The target is a DUF115 domain-containing protein from Actinomycetes, possibly a single domain of it: MEVNDFYWYSRQITDQLAPKISPKYRPIVLASGGAGAWDLAIPILVGALSKEDVVITTAEKDALRELMEFRREPLTYLEQIRTSD

The starting antibody Fv, with its heavy chain (HC) and light chain (LC) each numbered sequentially, is: VH: DVQLQESGPSLVKPSQTLSLTCSVTGDPISSNYNSWIRKFPGNRLEYMGYVYHKENIYYNPSLKSRISITRDTSKNQYYLDLNSVTTEDTATYYCANLFNYYWGQGTLVTVSA VL: DIVLTQSPATLSVTPGNSVSLSCRASQSVGQAFHWYQQKSHESPRLLIKFAQELSSGIPSRFSGSGSGTDFTLSINSVETEDFGMYFCQQNFRSLVTFGGGTKLEIK

This is the structural model for those sequences.
């Protein structure tokens, strides 16, 4: 994964998943992403999905894992997210 | 209200460089995927590439040796340069932001001797 | 490249009838898939985003379905303003691709 792929996929998954998190976290994720700070936005999105018990698909979780691993972020909160399939 | 407007020549000779400007109003371009797309005769659409923040770029591999996309955030404009054009580059050229779904009106560029 | 194959190329319909347009991706694009309408001399207009989400201001007679590789745009009770070109588009990857289009025309 190249850095431009990281930016593109981060925007893509955020557009899909940000509507599923509450107004407590959504503005912070969108503002971070809107500023191009995807290295901040993705961990915040993952933390919000975990803390709010948002159920996502396995494909969505795998996409988030790839992004977190590219940045060498801890996977602790990500692995706690439940999947619907 | 966000508007994108293409400007530049409508006629370019073969082997020359096609140069277009996208002027954007209503939204800063600084963190957008500032894209160029063209529609050939026969309605085929081709994504050409983008410029993103920190001058991160992506070019369609079919154009990579000939294309340059740049921007000037102080003017809220971004640009297309396509080198060494042929008649096969005749198309309607659009500037666009595909994550926010904004398109310019398009400008027809004809490549002819 | 992710190839999007639209069918049919042309669809002739009498106003009031319903139609479905098909788009198939050569590999999975998940829900990173969108439908546009383009009328003569106009810019593309977003109809459906993320395969199924109706864009703001688009009539509810339009709907989208599918995920992964097989996608359908449905128009219930076609109106005269609906005639024109329809394109599918994926942005799953940075090389964005479009389908070849379906022309919806009056029968």
């Amino acid at each position: 994964m190249e850095v431009n792929d990281f930016y593109w996929y981060s925007r893509q998954i955020t557009d899909q998943l940000a509507p599923k998190i509450s107004p407590k976290y959504r503005p912070i994720v969108l503002a971070s992403g809107g500023a191009g700070a995807w290295d901040l936005a993705i961990p915040i999105l993952v933390g919000a999905l975990s803390k709010e018990d948002v159920v996502i698909t396995t494909a969505e979780k795998d996409a988030l894992r790839e992004l977190m691993e590219f940045r060498r972020e801890p996977l602790t909160y990500l692995e706690q997210i439940r999947t619907s399939d | 209200d966000v508007q994108l407007q293409e400007s530049g020549p409508s006629l370019v000779k073969p082997s020359q460089t096609l140069s277009l400007t996208c002027s954007v109003t209503g939204d800063p371009i600084s963190s957008n995927y500032n894209s160029w797309i063209r529609k050939f005769p026969g309605n085929r659409l081709e994504y050409m590439g983008y410029v993103y923040h920190k001058e991160n770029i992506y070019y369609n591999p079919s154009l990579k040796s000939r294309i340059s996309i740049t921007r000037d955030t102080s003017k809220n404009q971004y640009y297309l340069d396509l080198n060494s054009v042929t008649t096969e580059d005749t198309a309607t050229y659009y500037c666009a932001n595909l994550f926010n779904y904004y398109w310019g009106q398009g400008t027809l560029v004809t490549v002819s001797a | 490249d992710i190839v999007l194959t639209q069918s049919p190329a042309t669809l002739s319909v009498t106003p009031g009838n319903s139609v479905s347009l098909s788009c198939r991706a050569s590999q999975s694009v998940g829900q990173a898939f969108h439908w546009y309408q383009q009328k003569s001399h106009e810019s593309p207009r977003l109809l459906i985003k993320f395969a199924q989400e109706l864009s703001s201001g688009i009539p509810s007679r339009f709907s989208g379905s599918g995920s992964g590789t097989d996608f359908t745009l449905s128009i219930n009770s076609v109106e005269t303003e609906d005639f024109g070109m329809y394109f599918c588009q994926q942005n799953f990857r940075s090389l964005v691709t479009f389908g070849g289009g379906t022309k919806l025309e009056i029968k």

Every structure and outcome here comes from computational prediction, and none from a measurement.

How does a variant with phenylalanine in place of HC Asn100 compare with the starting design?

Prediction: It scores far below the start, which remains the template, the best design so far. The asparagine only grazes target Arg11, and with phenylalanine the antibody cannot be placed reliably on the target. A bulky ring may be hard to accommodate at this point in CDR-H3.

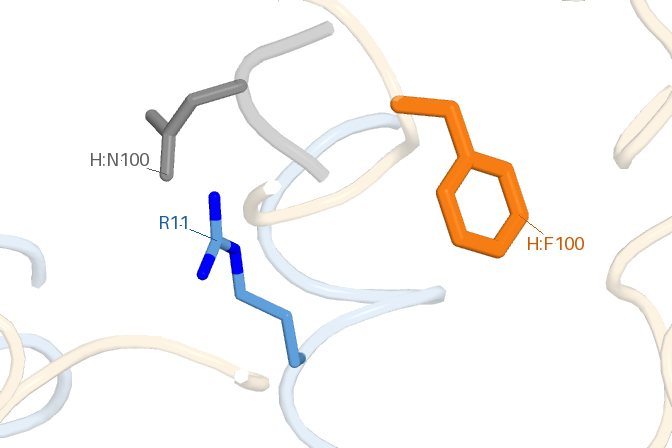
Phenylalanine (orange) in place of HC Asn100 (gray), overlaid on the template's pose, with target Arg11 (blue). Dashes in these pictures mark polar contacts in a single prediction; the text follows the consensus of the predictions, so the two can differ.

What happens with phenylalanine in place of HC Tyr33, in CDR-H1?

Prediction: This variant outperforms the template in silico and replaces it. Tyrosine rests against target Tyr7 and Trp8 and hydrogen-bonds to their backbone. Phenylalanine, lacking the hydroxyl, gives up those bonds but keeps the packing and extends it to target Arg11. The site appears to value the ring more than the polar tip.

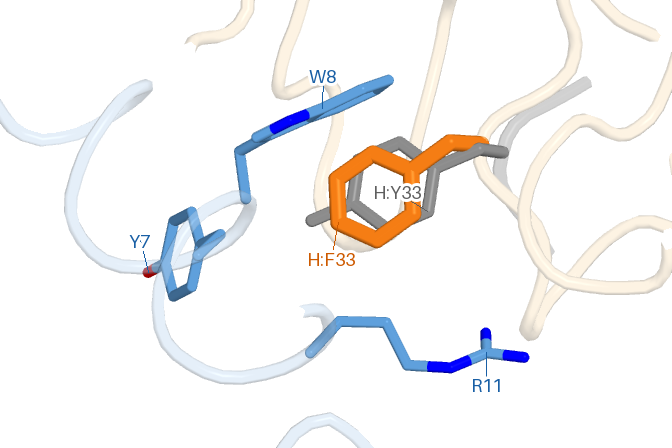
Phenylalanine in place of HC Tyr33, with target Tyr7, Trp8 and Arg11.

What about proline in place of HC Phe99, in CDR-H3?

Prediction: The variant scores far below the template. Phe99 lies against target Trp8, Arg11 and Gln12, along one face of a helix, whereas proline yields no dependable model of the complex. It removes the aromatic surface and constrains the backbone, and either change could be responsible.

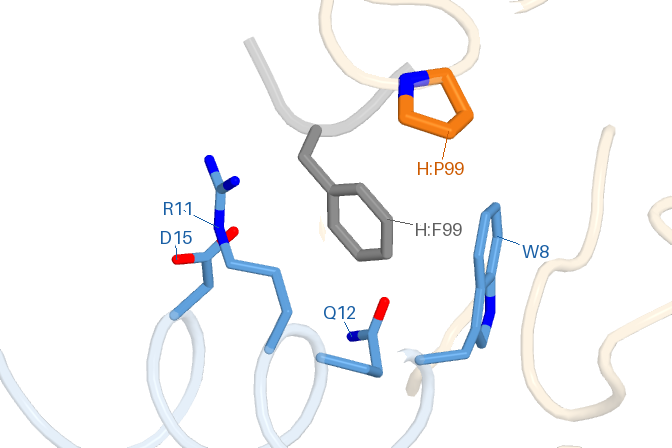
Proline in place of HC Phe99, overlaid on the template's pose, with target Trp8, Arg11, Gln12 and Asp15.

How does glycine in place of the neighboring HC Leu98 fare?

Prediction: It underperforms heavily in silico. Neither residue makes lasting contact with the target, yet LC Ala32 loses its packing against target Gln12, as does LC Arg93 against target Tyr9. Leucine may support the shape of CDR-H3 or its fit with the light chain, a job that flexible glycine would do poorly.

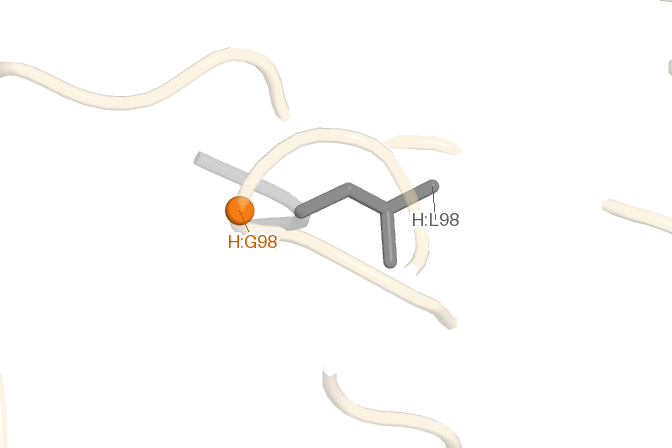
Glycine in place of HC Leu98, with no target residue near enough to draw.

What follows from tryptophan in place of HC Phe99?

Prediction: The variant scores well below the template. Tryptophan covers the same target residues, Trp8, Arg11 and Gln12. Elsewhere, HC Ser31 gains a hydrogen bond to the backbone of target Gly34, while LC Asn91 loses one to target Gln12. The larger ring may shift how the antibody sits, so aromatic character alone seems insufficient.

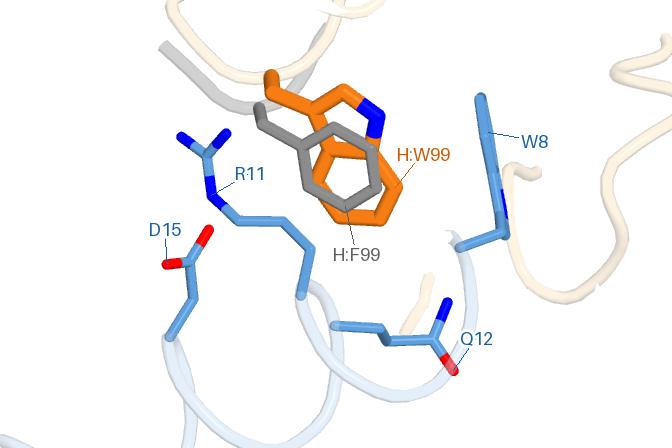
Tryptophan in place of HC Phe99, with target Trp8, Arg11, Gln12 and Asp15.

What if aspartate in place of HC His53, in CDR-H2, accompanies proline in place of HC Phe99?

Prediction: The pair scores far below the template. There, His53 touches target Gly36 and Phe99 covers the helix, but the variant has no trustworthy pose. Proline is already damaging alone, so this result says little about aspartate.

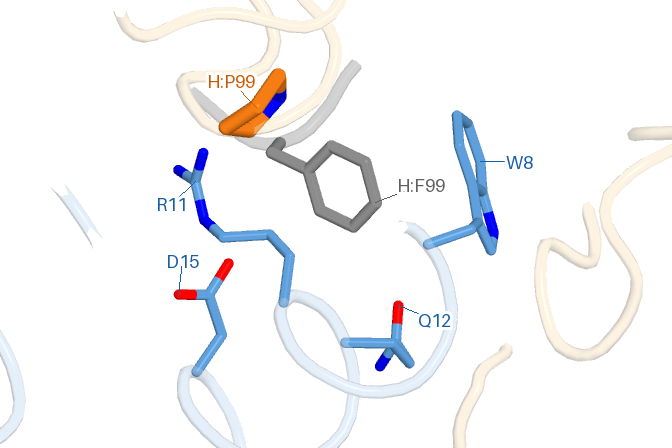
Proline in place of HC Phe99, overlaid on the template's pose, with target Trp8, Arg11, Gln12 and Asp15.

And what if proline in place of HC Phe99 comes with phenylalanine in place of HC Tyr101?

Prediction: In silico, this variant underperforms by a wide margin. Proline is modelled against target Trp8 and Arg11, but without the contact that Phe99 makes with target Gln12. HC position 101, also in CDR-H3, has no persistent target contact with either ring, and its substitution does not make up for proline.

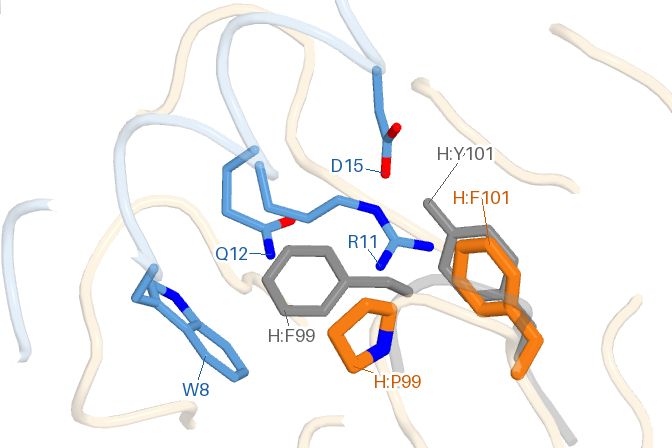
Proline in place of HC Phe99 and phenylalanine in place of HC Tyr101, with target Trp8, Arg11, Gln12 and Asp15.

What does aspartate in place of HC His53 do alone?

Prediction: It scores far below the template. Histidine leans on Gly36 in a target loop, while aspartate leaves the antibody's position uncertain. One possible reason is that a negative charge sits poorly near the target's backbone carbonyls.

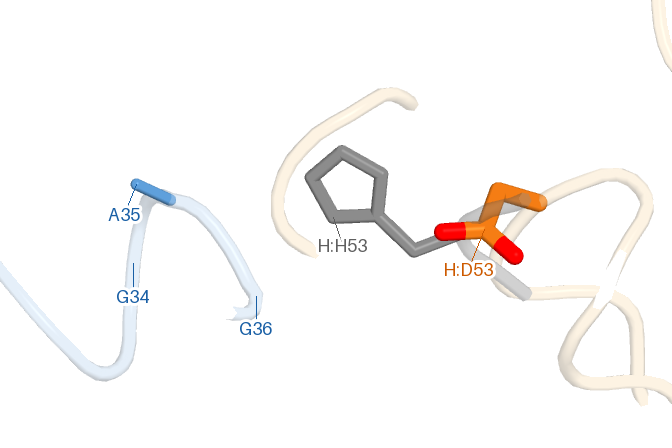
Aspartate in place of HC His53, overlaid on the template's pose, with target Gly34, Ala35 and Gly36.

How about serine in place of HC His53 with asparagine in place of HC Tyr58, both in CDR-H2?

Prediction: The variant scores above the template, and both substitutions carry forward. His53 touches target Gly36 and Tyr58 brushes target Asn4, but neither replacement holds a steady contact. Packing also disappears between HC Asn56 and target Tyr7, and between LC Asn91 and target Trp8. These contacts do not explain the gain, and neither substitution can be credited alone.

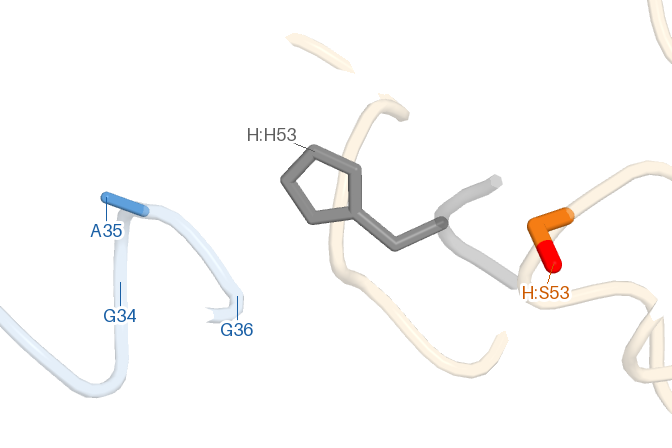
Serine in place of HC His53, with target Gly34, Ala35 and Gly36.

What comes of aspartate in place of HC Asn32 together with valine in place of HC Asn56?

Prediction: This combination greatly underperforms the new template in silico. Asn32, in CDR-H1, just reaches target Arg11, while Asn56, in CDR-H2, now packs against target Asn4 and hydrogen-bonds to it. The variant gives no reliable complex. Valine's side chain cannot form that bond, but the added charge may also contribute.

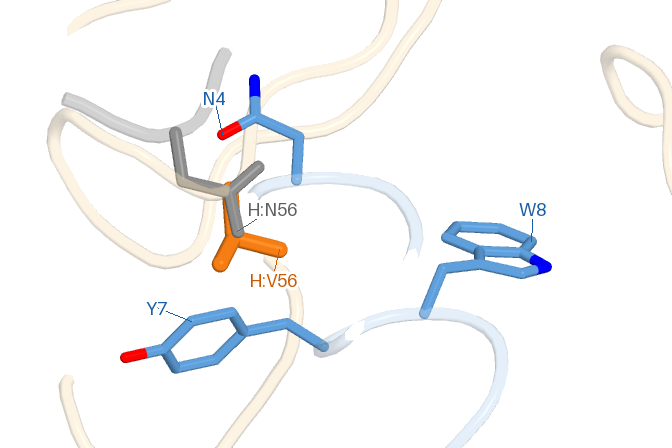
Valine in place of HC Asn56, overlaid on the template's pose, with target Asn4, Tyr7 and Trp8.

Where does a variant land with proline in place of HC Asn32 and lysine in place of HC Tyr50?

Prediction: It scores far below the template, with no convincing pose. Asn32 only skims target Arg11, whereas Tyr50, in CDR-H2, presses against target Trp8. Lysine trades that ring for a flexible, charged chain, and proline may distort CDR-H1. Their effects cannot be separated here.

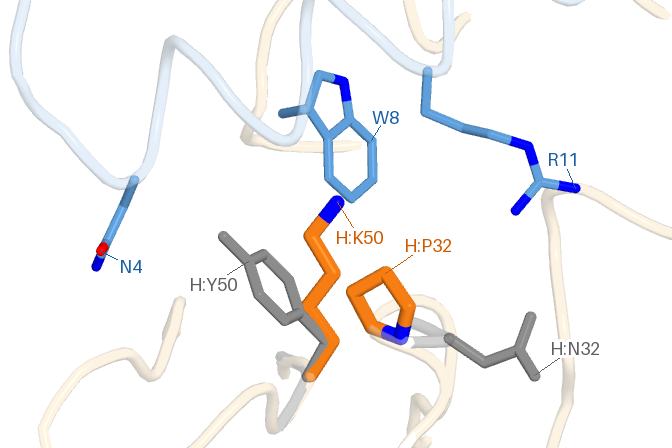
Lysine in place of HC Tyr50 and proline in place of HC Asn32, overlaid on the template's pose, with target Asn4, Trp8 and Arg11.

What is the effect of leucine in place of HC Asn56?

Prediction: The variant underperforms sharply in silico. Asparagine offers target Asn4 both packing and a hydrogen bond, and with leucine no pose is well supported. Because leucine is only somewhat larger but nonpolar, this single substitution suggests that the amide matters.

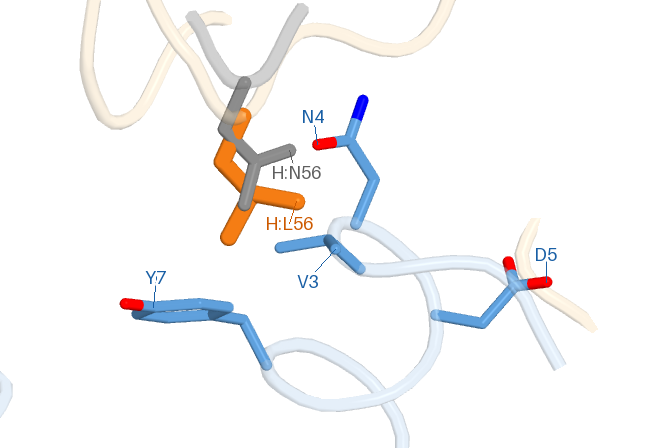
Leucine in place of HC Asn56, overlaid on the template's pose, with target Val3, Asn4, Asp5 and Tyr7.

How does proline in place of HC Phe99 fare on the current template?

Prediction: It scores far below this template too. Phe99 still meets target Trp8, Arg11 and Gln12, and proline leaves the complex uncertain. The CDR-H2 substitutions apparently do not make this position tolerant of proline.

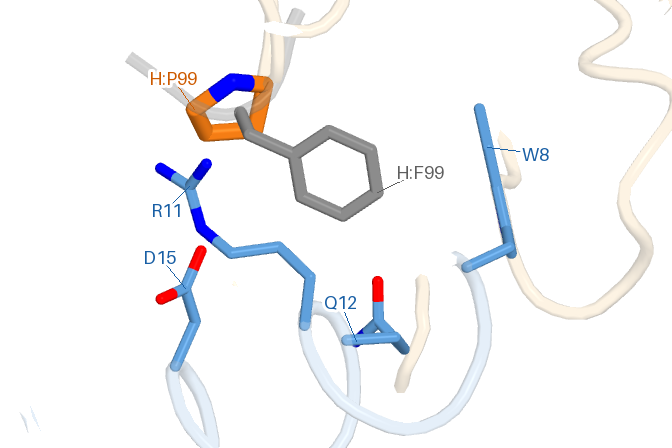
Proline in place of HC Phe99, overlaid on the template's pose, with target Trp8, Arg11, Gln12 and Asp15.

What about leucine in place of HC Tyr52, in CDR-H2?

Prediction: In silico, it underperforms by a large margin. Tyrosine lies against target Tyr7 and hydrogen-bonds to target Trp38, while leucine touches target Gly36 instead. HC Asn56 also loses its hydrogen bond to target Asn4, although LC Ser94 gains one to target Asp5. Tyrosine probably suits this site because its ring and hydroxyl engage two separate stretches of the target.

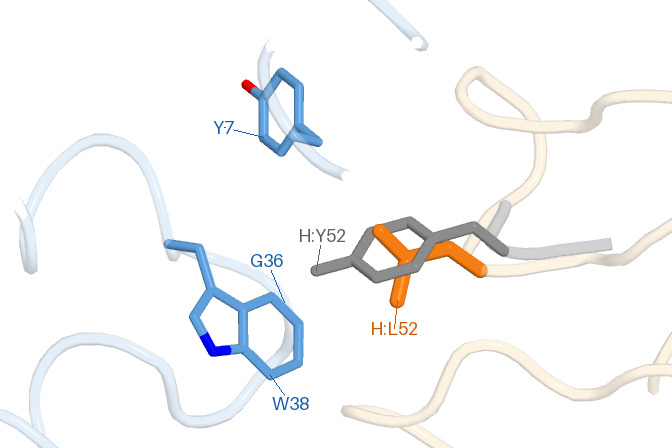
Leucine in place of HC Tyr52, with target Tyr7, Gly36 and Trp38.

What happens with arginine in place of LC Ser94, in CDR-L3?

Prediction: The variant scores above the template and succeeds it. Serine contacts only target Trp8. Arginine keeps that contact, adds packing against target Asn4 and Asp5, and forms salt bridges with target Glu2 and Asp5. The backbone of HC Glu55 also gains a hydrogen bond to target Asn4. A long, positive side chain plausibly complements this acidic patch.

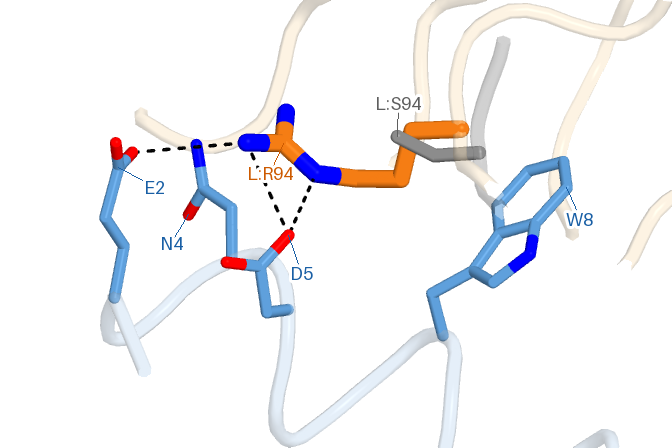
Arginine in place of LC Ser94, with target Glu2, Asn4, Asp5 and Trp8.

This variant is the best overall and scores far above the start, with a confidently predicted interface. It carries phenylalanine in place of HC Tyr33, serine in place of HC His53, asparagine in place of HC Tyr58 and arginine in place of LC Ser94.

Its sequence is: VH: DVQLQESGPSLVKPSQTLSLTCSVTGDPISSNFNSWIRKFPGNRLEYMGYVYSKENINYNPSLKSRISITRDTSKNQYYLDLNSVTTEDTATYYCANLFNYYWGQGTLVTVSA VL: DIVLTQSPATLSVTPGNSVSLSCRASQSVGQAFHWYQQKSHESPRLLIKFAQELSSGIPSRFSGSGSGTDFTLSINSVETEDFGMYFCQQNFRRLVTFGGGTKLEIK

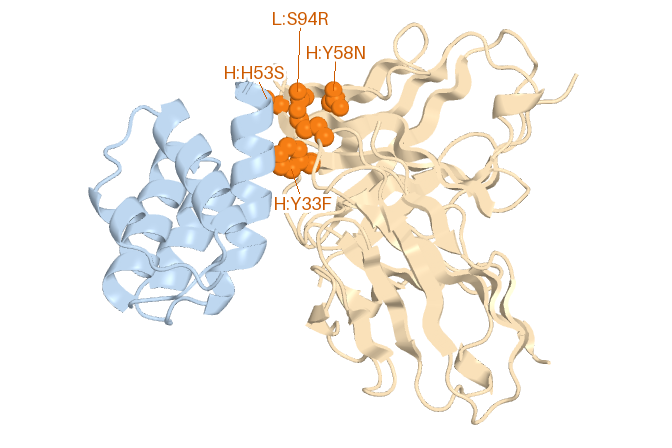
The final complex, with the target pale blue, the antibody pale orange and the side chains that differ from the start as orange spheres.

So what does this target want from a binder? The predictions favor aromatic packing on the target helix bearing Tyr7, Trp8, Arg11 and Gln12, supplied by HC Phe33, Tyr50, Tyr52 and Phe99. LC Ala32, Phe50, Asn91, Arg93 and Val96 add contacts along that helix, though no variant tests them. Near the target's N-terminus, the predictions favor polar partners: HC Asn56 beside target Asn4, and LC Arg94 opposite target Glu2 and Asp5. They also favor HC Ser53 and Asn58 as a pair, for unclear reasons.

In the heavy chain, they disfavor proline or tryptophan at 99, leucine at 52 or 56, and aspartate at 53. They also disfavor glycine at 98 and phenylalanine at 100, where residues with little or no target contact may hold CDR-H3 in shape.